# Side-chain choices in a minibinder against SixA

The surface that the binder covered on the phosphohistidine phosphatase SixA, from Cyanophyceae, centred on a largely hydrophobic strand near the target's C-terminus, flanked by helices and loops. The binder, a 69-residue miniprotein, met it mainly with its own strands and its second helix. Every structure and binding outcome described here was computed rather than measured.

Target sequence: MPSLYLIRHGIAADRESYDSDRDRPLTPEGRKKTQQVASRLHDLGLRFDLLQTSPLARAQQTAAIFADTFPNCPVQEAAELAPDGNFERWRERAIQWLFQQPQPSKASLGIIGHEPDLTTWAELLIWGEAKGVLVLKKAGIIGISLPIPQPEITWQGNGILFLSIPPKLLI

Starting binder sequence: MTIEEKVELLRKRVEEKGFKDTEVYPVYGVIMVEYKGQPILAVRGDSDVDVEEIVKMFEDIKAIYESLQ

Co-folded model of the target and the binder:
């Protein structure tokens, strides 16, 4: 089954320090913790065939840290990962990407974004609707196994949660 | 097999294997497995994934969590 990893961006600068939310960067602490998280995930054997990131600065900086840590990890900006992004448009594009992979059944996709969108998307994938059960901390990760799509088998409600790790359990 | 039957069988397997700090329960039609208060595995009760596959998935994930401690 292909794997999807949902990663929340690291700790970012206070909103009051920046005129535009999109430009708020990771704090020095946020960068350090994100580097430690990425290193631990690499040591555990996680890999990514692609990392998609929100266009917001804090998410792009998180993606850059992951790309520096994981070998052969291309990074792509995805507008759908911005706050209030369109799940269905992201899903359709992610499925197109999956079928372009040499071995779709072994493909690994990481997405870097924001709360509450990431836990909403995770729950839509696992049980078909958002219930507000999952918690995703900054620099935390959720892993979901997904079926290869078929005419009668969509991703929504067919995902299997196999990983949910806050940073404090990694570092 | 109903979700309730799967949950009971899975609880029995957890006990048989001596897995500590593990809770199994149904929620919103989903079989939830928590380890040390952390949700680590969730599978729809109406999926084709049988209980032995769930046990194998849990063992693999539990080993990851233990390597973090």
């Amino acid at each position: 089954m292909p794997s999807l990893y949902l990663i929340r961006h690291g700790i970012a600068a206070d909103r009051e320090s920046y005129d535009s939310d999109r430009d708020r960067p990771l704090t020095p602490e946020g960068r350090k913790k994100t580097q430690q998280v990425a290193s631990r995930l690499h040591d555990l054997g996680l890999r990514f065939d692609l990392l998609q990131t929100s266009p917001l600065a804090r998410a792009q900086q998180t993606a850059a840290i992951f790309a520096d840590t994981f070998p052969n990890c291309p990074v792509q900006e995805a507008a759908e990962l911005a706050p209030d992004g369109n799940f269905e448009r992201w899903r359709e594009r992610a499925i197109q990407w999956l079928f372009q992979q040499p071995q779709p059944s072994k493909a690994s996709l990481g997405i870097i974004g924001h709360e509450p969108d990431l836990t909403t998307w995770a729950e839509l994938l696992i049980w078909g609707e958002a219930k507000g059960v999952l918690v995703l901390k900054k620099a935390g990760i959720i892993g979901i196994s997904l079926p290869i799509p078929q005419p009668e088998i969509t991703w929504q409600g067919n995902g299997i949660l196999f990983l949910s790790i806050p940073p404090k359990l990694l570092i | 097999m109903t979700i309730e039957e799967k949950v009971e069988l899975l609880r029995k397997r957890v006990e048989e294997k001596g897995f500590k700090d593990t809770e199994v329960y149904p929620v919103y039609g989903v079989i939830m497995v928590e380890y040390k208060g952390q949700p680590i595995l969730a599978v729809r009760g109406d999926s084709d994934v049988d209980v032995e596959e769930i046990v194998k998935m849990f063992e693999d994930i539990k080993a990851i969590y233990e390597s973090l401690q």

Each trial made one or more substitutions in the parent sequence, meaning the best design up to that point, and was judged against it.

## Trial 1: I to F at position 61

Changing I to F at position 61 resulted in a large loss of predicted binding. In the parent sequence, I61 of the second helix rested against target F162, whereas the variant could not be placed reliably on the target. Both side chains are hydrophobic, so the larger, flatter ring may have fitted poorly in these surroundings.

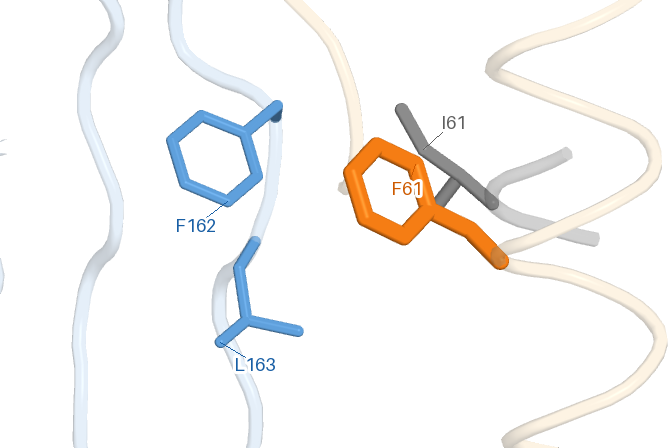
I to F at binder position 61, with the old side chain in gray, the new one in orange, and target F162 and L163 in blue. In every panel, a dashed line is a polar contact in that particular model; the text counts only contacts that most of the models share.

## Trial 2: R to L at position 44

With R to L installed at position 44, the design was predicted to be an inferior binder. R44, on the binder's third strand, had lain against target G157 and hydrogen-bonded to its backbone. A leucine side chain cannot donate that bond, which may explain why no dependable complex emerged.

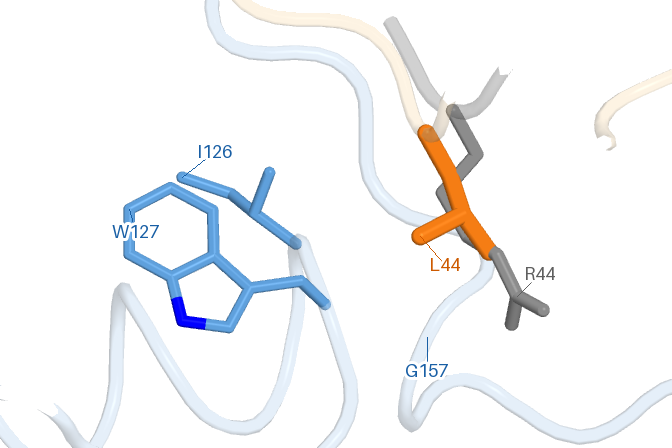
R to L at binder position 44, with target I126, W127 and G157.

## Trial 3: Positions 38, 61, 64 and 65

Together, Q to E at position 38, I to R at 61, I to L at 64 and Y to L at 65 greatly weakened predicted affinity. Binder Q38 and Y65 had hydrogen-bonded to target S164, while binder I61 and I64 had met target F162 and L44, respectively. The variant's placement was uncertain. Lost hydrogen-bond donors and a charge at a hydrophobic contact were plausible causes, but could not be separated.

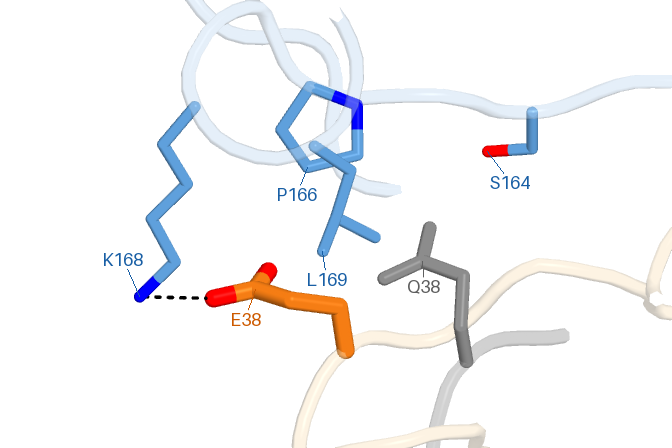
Q to E at binder position 38, with target S164, P166, K168 and L169.

## Trial 4: A to L at position 42

Carrying A to L at position 42, the binder formed a weaker predicted interaction than the parent sequence did. A42, on the third strand, had touched target L161 and shared a backbone-to-backbone hydrogen bond with it. The leucine variant had no well-defined binding mode. Paired backbones must approach closely, and the extra bulk may have held them apart.

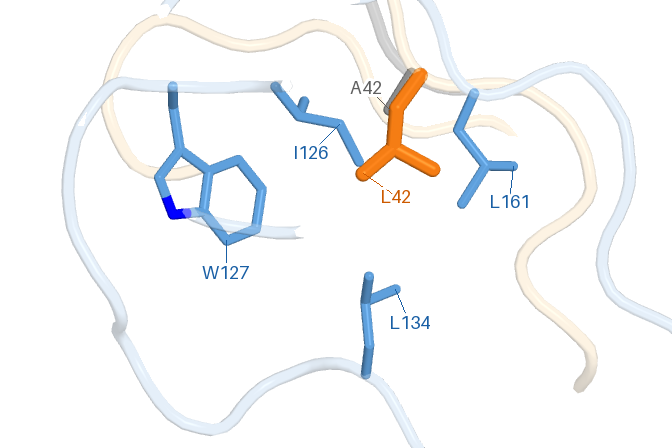
A to L at binder position 42, with target I126, W127, L134 and L161.

## Trial 5: A to N at position 42

A to N at position 42 strongly disfavored binding in the predictions. The pairing of binder A42 with target L161 gave way to an unresolved arrangement. Asparagine adds polarity as well as size, and burying its amide among hydrophobic groups may have been costlier than accommodating leucine.

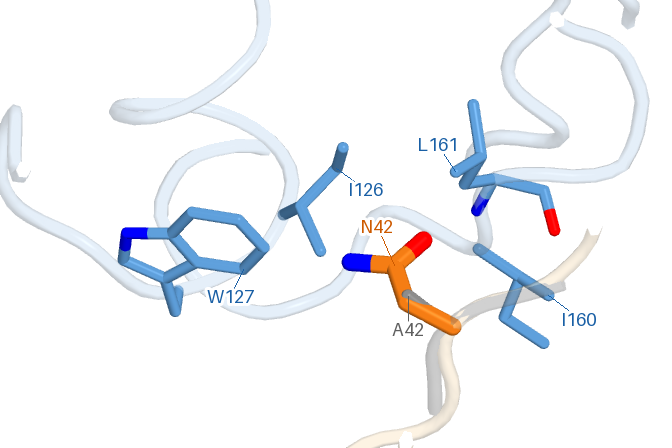
A to N at binder position 42, overlaid on the earlier design's pose, with target I126, W127, I160 and L161.

## Trial 6: Positions 41, 42, 64 and 68

L to E at position 41, A to E at 42, I to K at 64 and L to R at 68 were jointly predicted to impair binding severely. Binder L41 had grazed the target strand and A42 had paired with it. Binder I64 and L68 had covered target L44, with L68 also reaching target I165, L169 and L170. No convincing complex remained, perhaps because charges were unsuited to so nonpolar a surface, though no single substitution could be blamed.

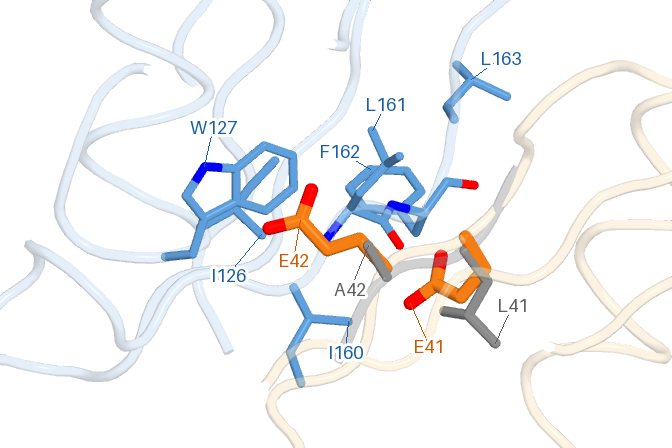
A to E at binder position 42 and L to E at 41, overlaid on the earlier design's pose, with target I126, W127 and I160 through L163.

## Trial 7: Y to E at position 28

When the binder took on Y to E at position 28, the result was a loss of predicted binding. Y28, in a binder loop, had leaned on target K131 and V133. Glutamate could in principle pair with the lysine, but the variant found no settled position. The broad face of the ring may have mattered more than a complementary charge.

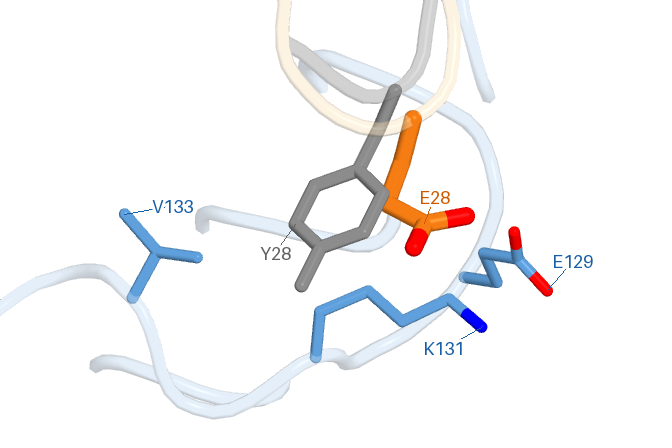
Y to E at binder position 28, with target E129, K131 and V133.

## Trial 8: Y to D at position 28

With Y to D at position 28, the design proved an inferior binder in the predictions. Aspartate, shorter than glutamate, offers even less surface to target K131 and V133, and the bound arrangement was again unclear. Both acids thus pointed toward a need for nonpolar contact here.

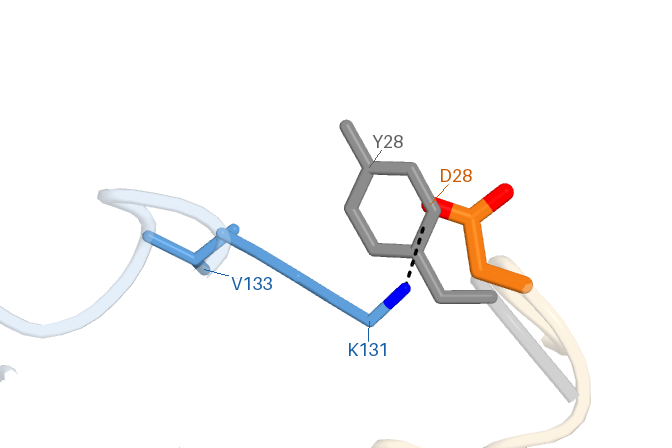
Y to D at binder position 28, with target K131 and V133.

## Trial 9: Positions 41, 44, 64 and 65

The combination of L to V at position 41, R to M at 44, I to M at 64 and Y to F at 65 sharply weakened computed affinity. The variant could not be positioned with confidence. Although all the new residues were hydrophobic, they lacked the groups through which binder R44 and Y65 had bonded to the backbones of target G157 and S164. Altered packing at binder positions 41 and 64 could also have contributed.

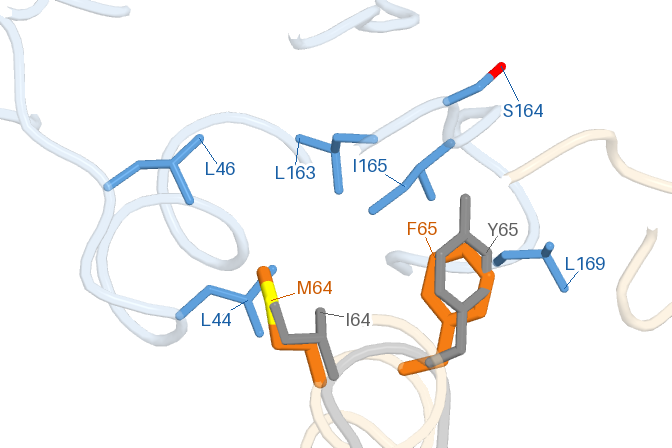
Y to F at binder position 65 and I to M at 64, with target L44, L46, L163, S164, I165 and L169.

## Trial 10: I to Y at position 61

Carrying I to Y at position 61, the binder made a weaker modelled interaction than the parent sequence. No trustworthy arrangement replaced the isoleucine's contact with target F162. A ring again seemed awkward in this background, although the contacts did not explain why tyrosine cost less than phenylalanine.

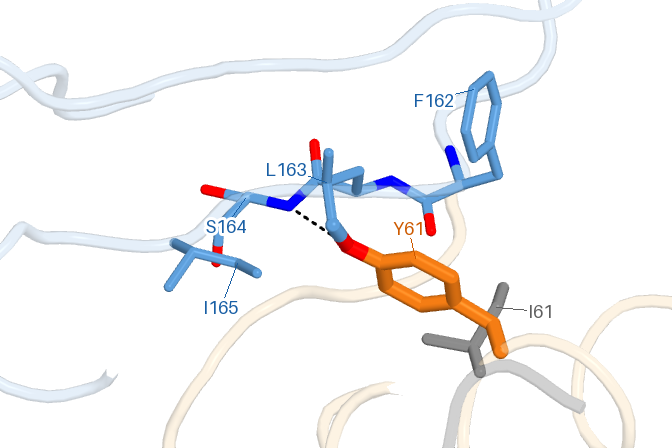
I to Y at binder position 61, with target F162, L163, S164 and I165.

## Trial 11: P to I at position 39

P to I at position 39 strongly favored predicted binding, and the variant became the parent sequence. Proline, on the third strand, had only brushed target L161 and S164, and isoleucine added just a light touch on target L134. Elsewhere, binder V27 gained packing against target W127, while binder A42 lost its packing against target L161.

The benefit may therefore have come through the backbone. Proline lacks an amide hydrogen and tends to distort strands, whereas β-branched isoleucine favors them.

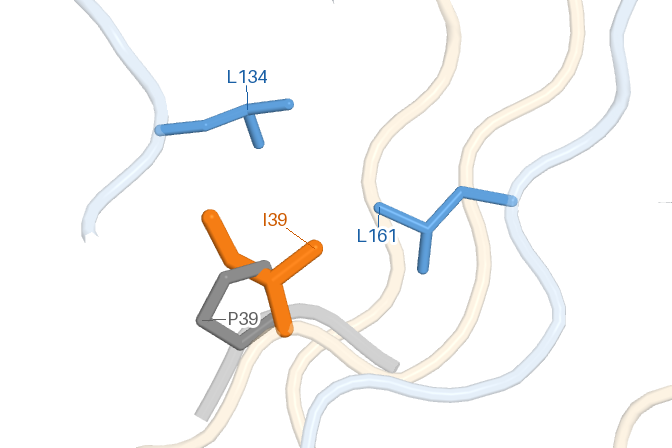
P to I at binder position 39, with target L134 and L161.

## Trial 12: R to T at position 44

R to T at position 44 was predicted to impair binding greatly. In the new parent sequence, R44 still lay against target G157 but hydrogen-bonded to the backbone of target W127. Threonine suits strands, yet it was presumably too short to span this gap, and the variant lacked a clear docking position.

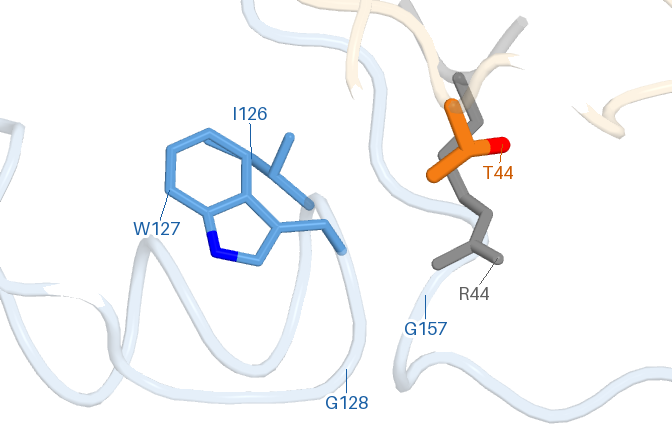
R to T at binder position 44, with target I126, W127, G128 and G157.

## Trial 13: Positions 41, 44, 65 and 67

Taking on L to P at position 41, R to E at 44, Y to Q at 65 and S to E at 67 resulted in a large loss of predicted binding. Binder L41 and S67 had made only glancing contacts, whereas R44 and Y65 had both packed against the target and bonded to its backbone. No credible complex was obtained. Losing those anchors or putting proline in the pairing strand could each have been responsible.

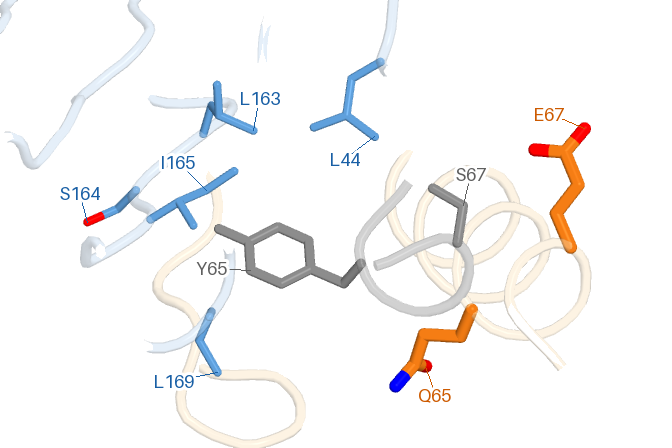
Y to Q at binder position 65 and S to E at 67, overlaid on the earlier design's pose, with target L44, L163, S164, I165 and L169.

## Trial 14: I to F at position 61

With I to F installed at position 61, now alongside I39, the design was predicted to be a far inferior binder. Binder I61 had still rested on target F162, and the phenylalanine variant again had no reliable placement. The change at position 39 was evidently not enough to accommodate the ring.

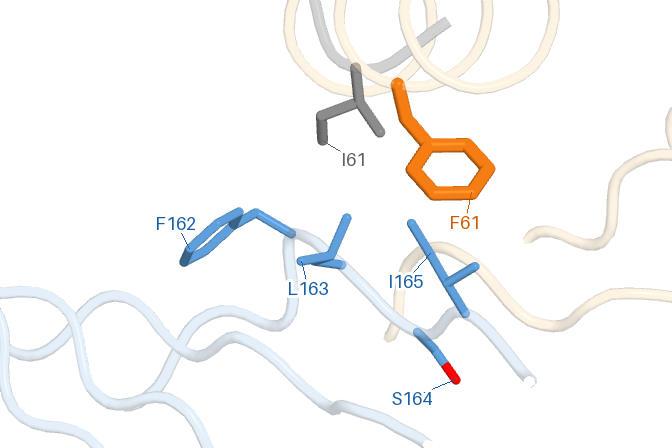
I to F at binder position 61, with target F162, L163, S164 and I165.

## Trial 15: I to A at position 40

I to A at position 40 greatly improved predicted affinity and was carried forward. At this third-strand position, both residues merely skimmed target L161, F162 and L163, but neighboring binder I39 now packed against L161. Removing bulk may have let the strand settle more snugly, so that a smaller side chain improved its neighbor's contact.

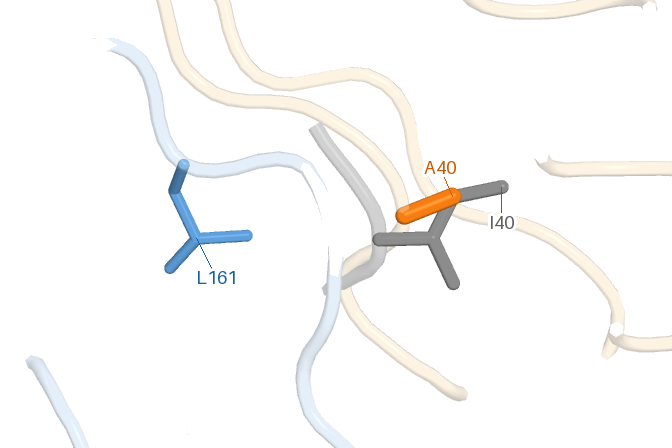
I to A at binder position 40, with target L161.

## Trial 16: S to L at position 47

Carrying S to L at position 47, the binder formed a predicted interaction that roughly matched that of the parent sequence, which was retained. The loop serine had made no lasting contact, while leucine reached target N158. However, binder L68 lost its packing against target L170, and the gain and loss may have cancelled.

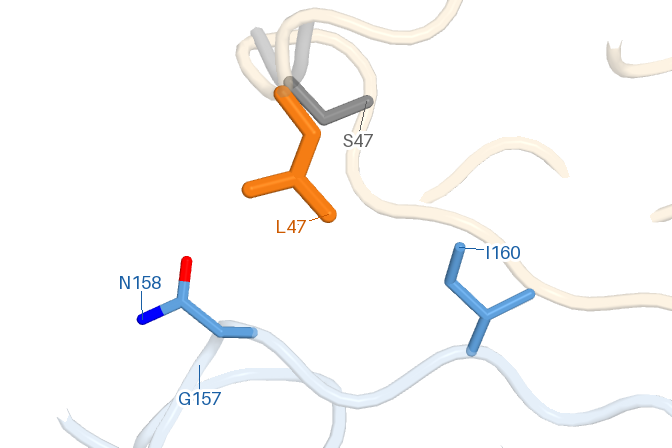
S to L at binder position 47, with target G157, N158 and I160.

## Trial 17: Positions 27, 47, 50 and 61

V to L at position 27, S to L at 47, D to S at 50 and I to F at 61 together favored predicted binding, and all entered the parent sequence. On the first strand, L27 kept the backbone hydrogen bond to target W127 and the contact with target V133, but no longer packed against W127. Binder L47 met target N158, while loop position 50 still had no steady partner. Binder F61 lay against target L163 instead of F162.

Binder R44 switched its hydrogen bond from target W127 to G157, and binder L68 gained contact with target R40. Binder Y28 and Y65 lost their hydrogen bonds to target W127 and S164, respectively. No substitution could be credited alone. The earlier change to A40 may have made room for F61, but that idea was not tested separately.

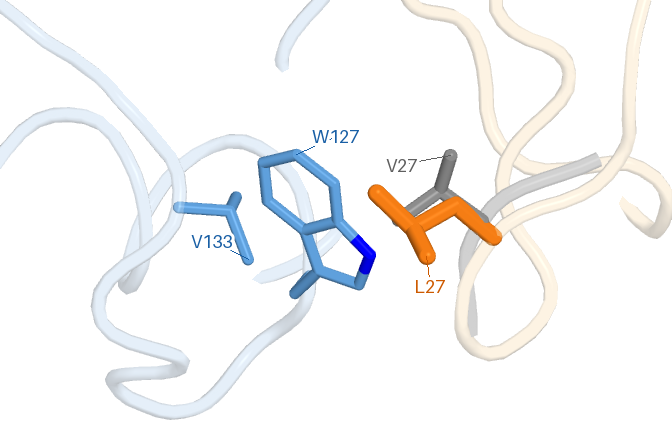
V to L at binder position 27, with target W127 and V133.

## Trial 18: V to R at position 43

V to R at position 43 was predicted to impair binding and was not kept. Both residues packed against target I160 from the third strand, but adjacent binder R44 lost its hydrogen bond to the backbone of target G157. A second long, positive side chain may have displaced the first.

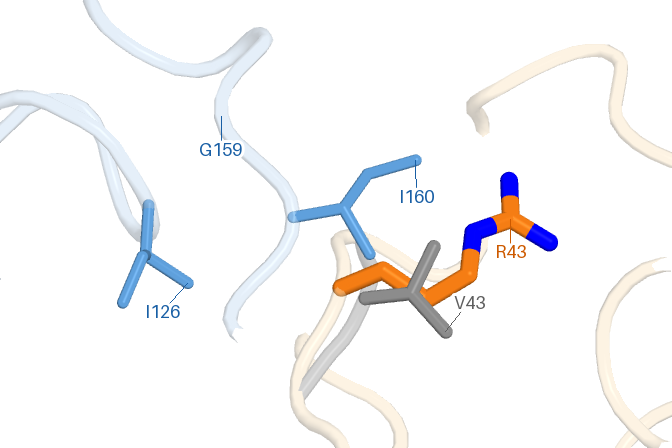
V to R at binder position 43, with target I126, G159 and I160.

## The resulting design and what the target wanted

The best design came from trial 17 and was predicted to bind far better than the start. It carried L27, I39, A40, L47, S50 and F61.

Final binder sequence: MTIEEKVELLRKRVEEKGFKDTEVYPLYGVIMVEYKGQIALAVRGDLDVSVEEIVKMFEDFKAIYESLQ

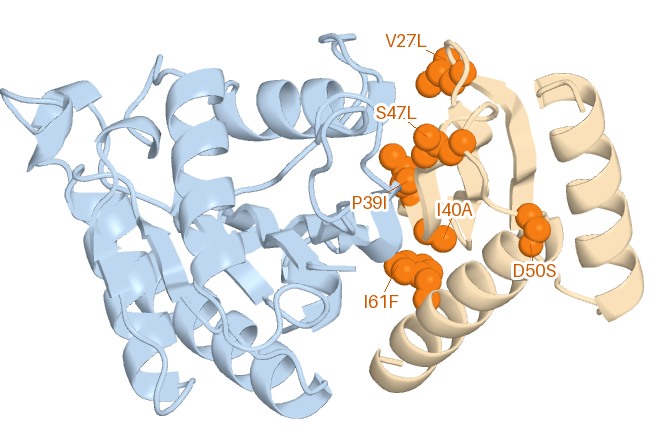
The whole final complex, with the target in pale blue, the binder in pale orange, and side chains that differ from the start as orange spheres.

The predictions favored a binder strand able to lie closely along the target's hydrophobic strand. The large gains came from strand-forming isoleucine at binder position 39 and small alanine at 40. Alanine was also preferred at 42, where the backbone paired with target L161, and valine at 43, against target I160. At binder position 44, arginine's long reach to the target backbone was favored over every replacement tried.

Around this strand, the favored design offered mostly nonpolar surface. Binder V30 and M32 covered target W127, and aromatic binder Y28 lay against target K131. From the second helix, binder M57, I64, Y65 and L68 covered a patch including target L44, I160, I165 and L169. Binder position 61 was best kept hydrophobic, with phenylalanine accepted only in the company of other changes.

The predictions argued against proline in the binder's pairing strand, bulk at 40 or 42, acids at 28, arginine at 43 and shorter side chains at 44. They also disfavored combinations that brought charge onto the binder's hydrophobic face.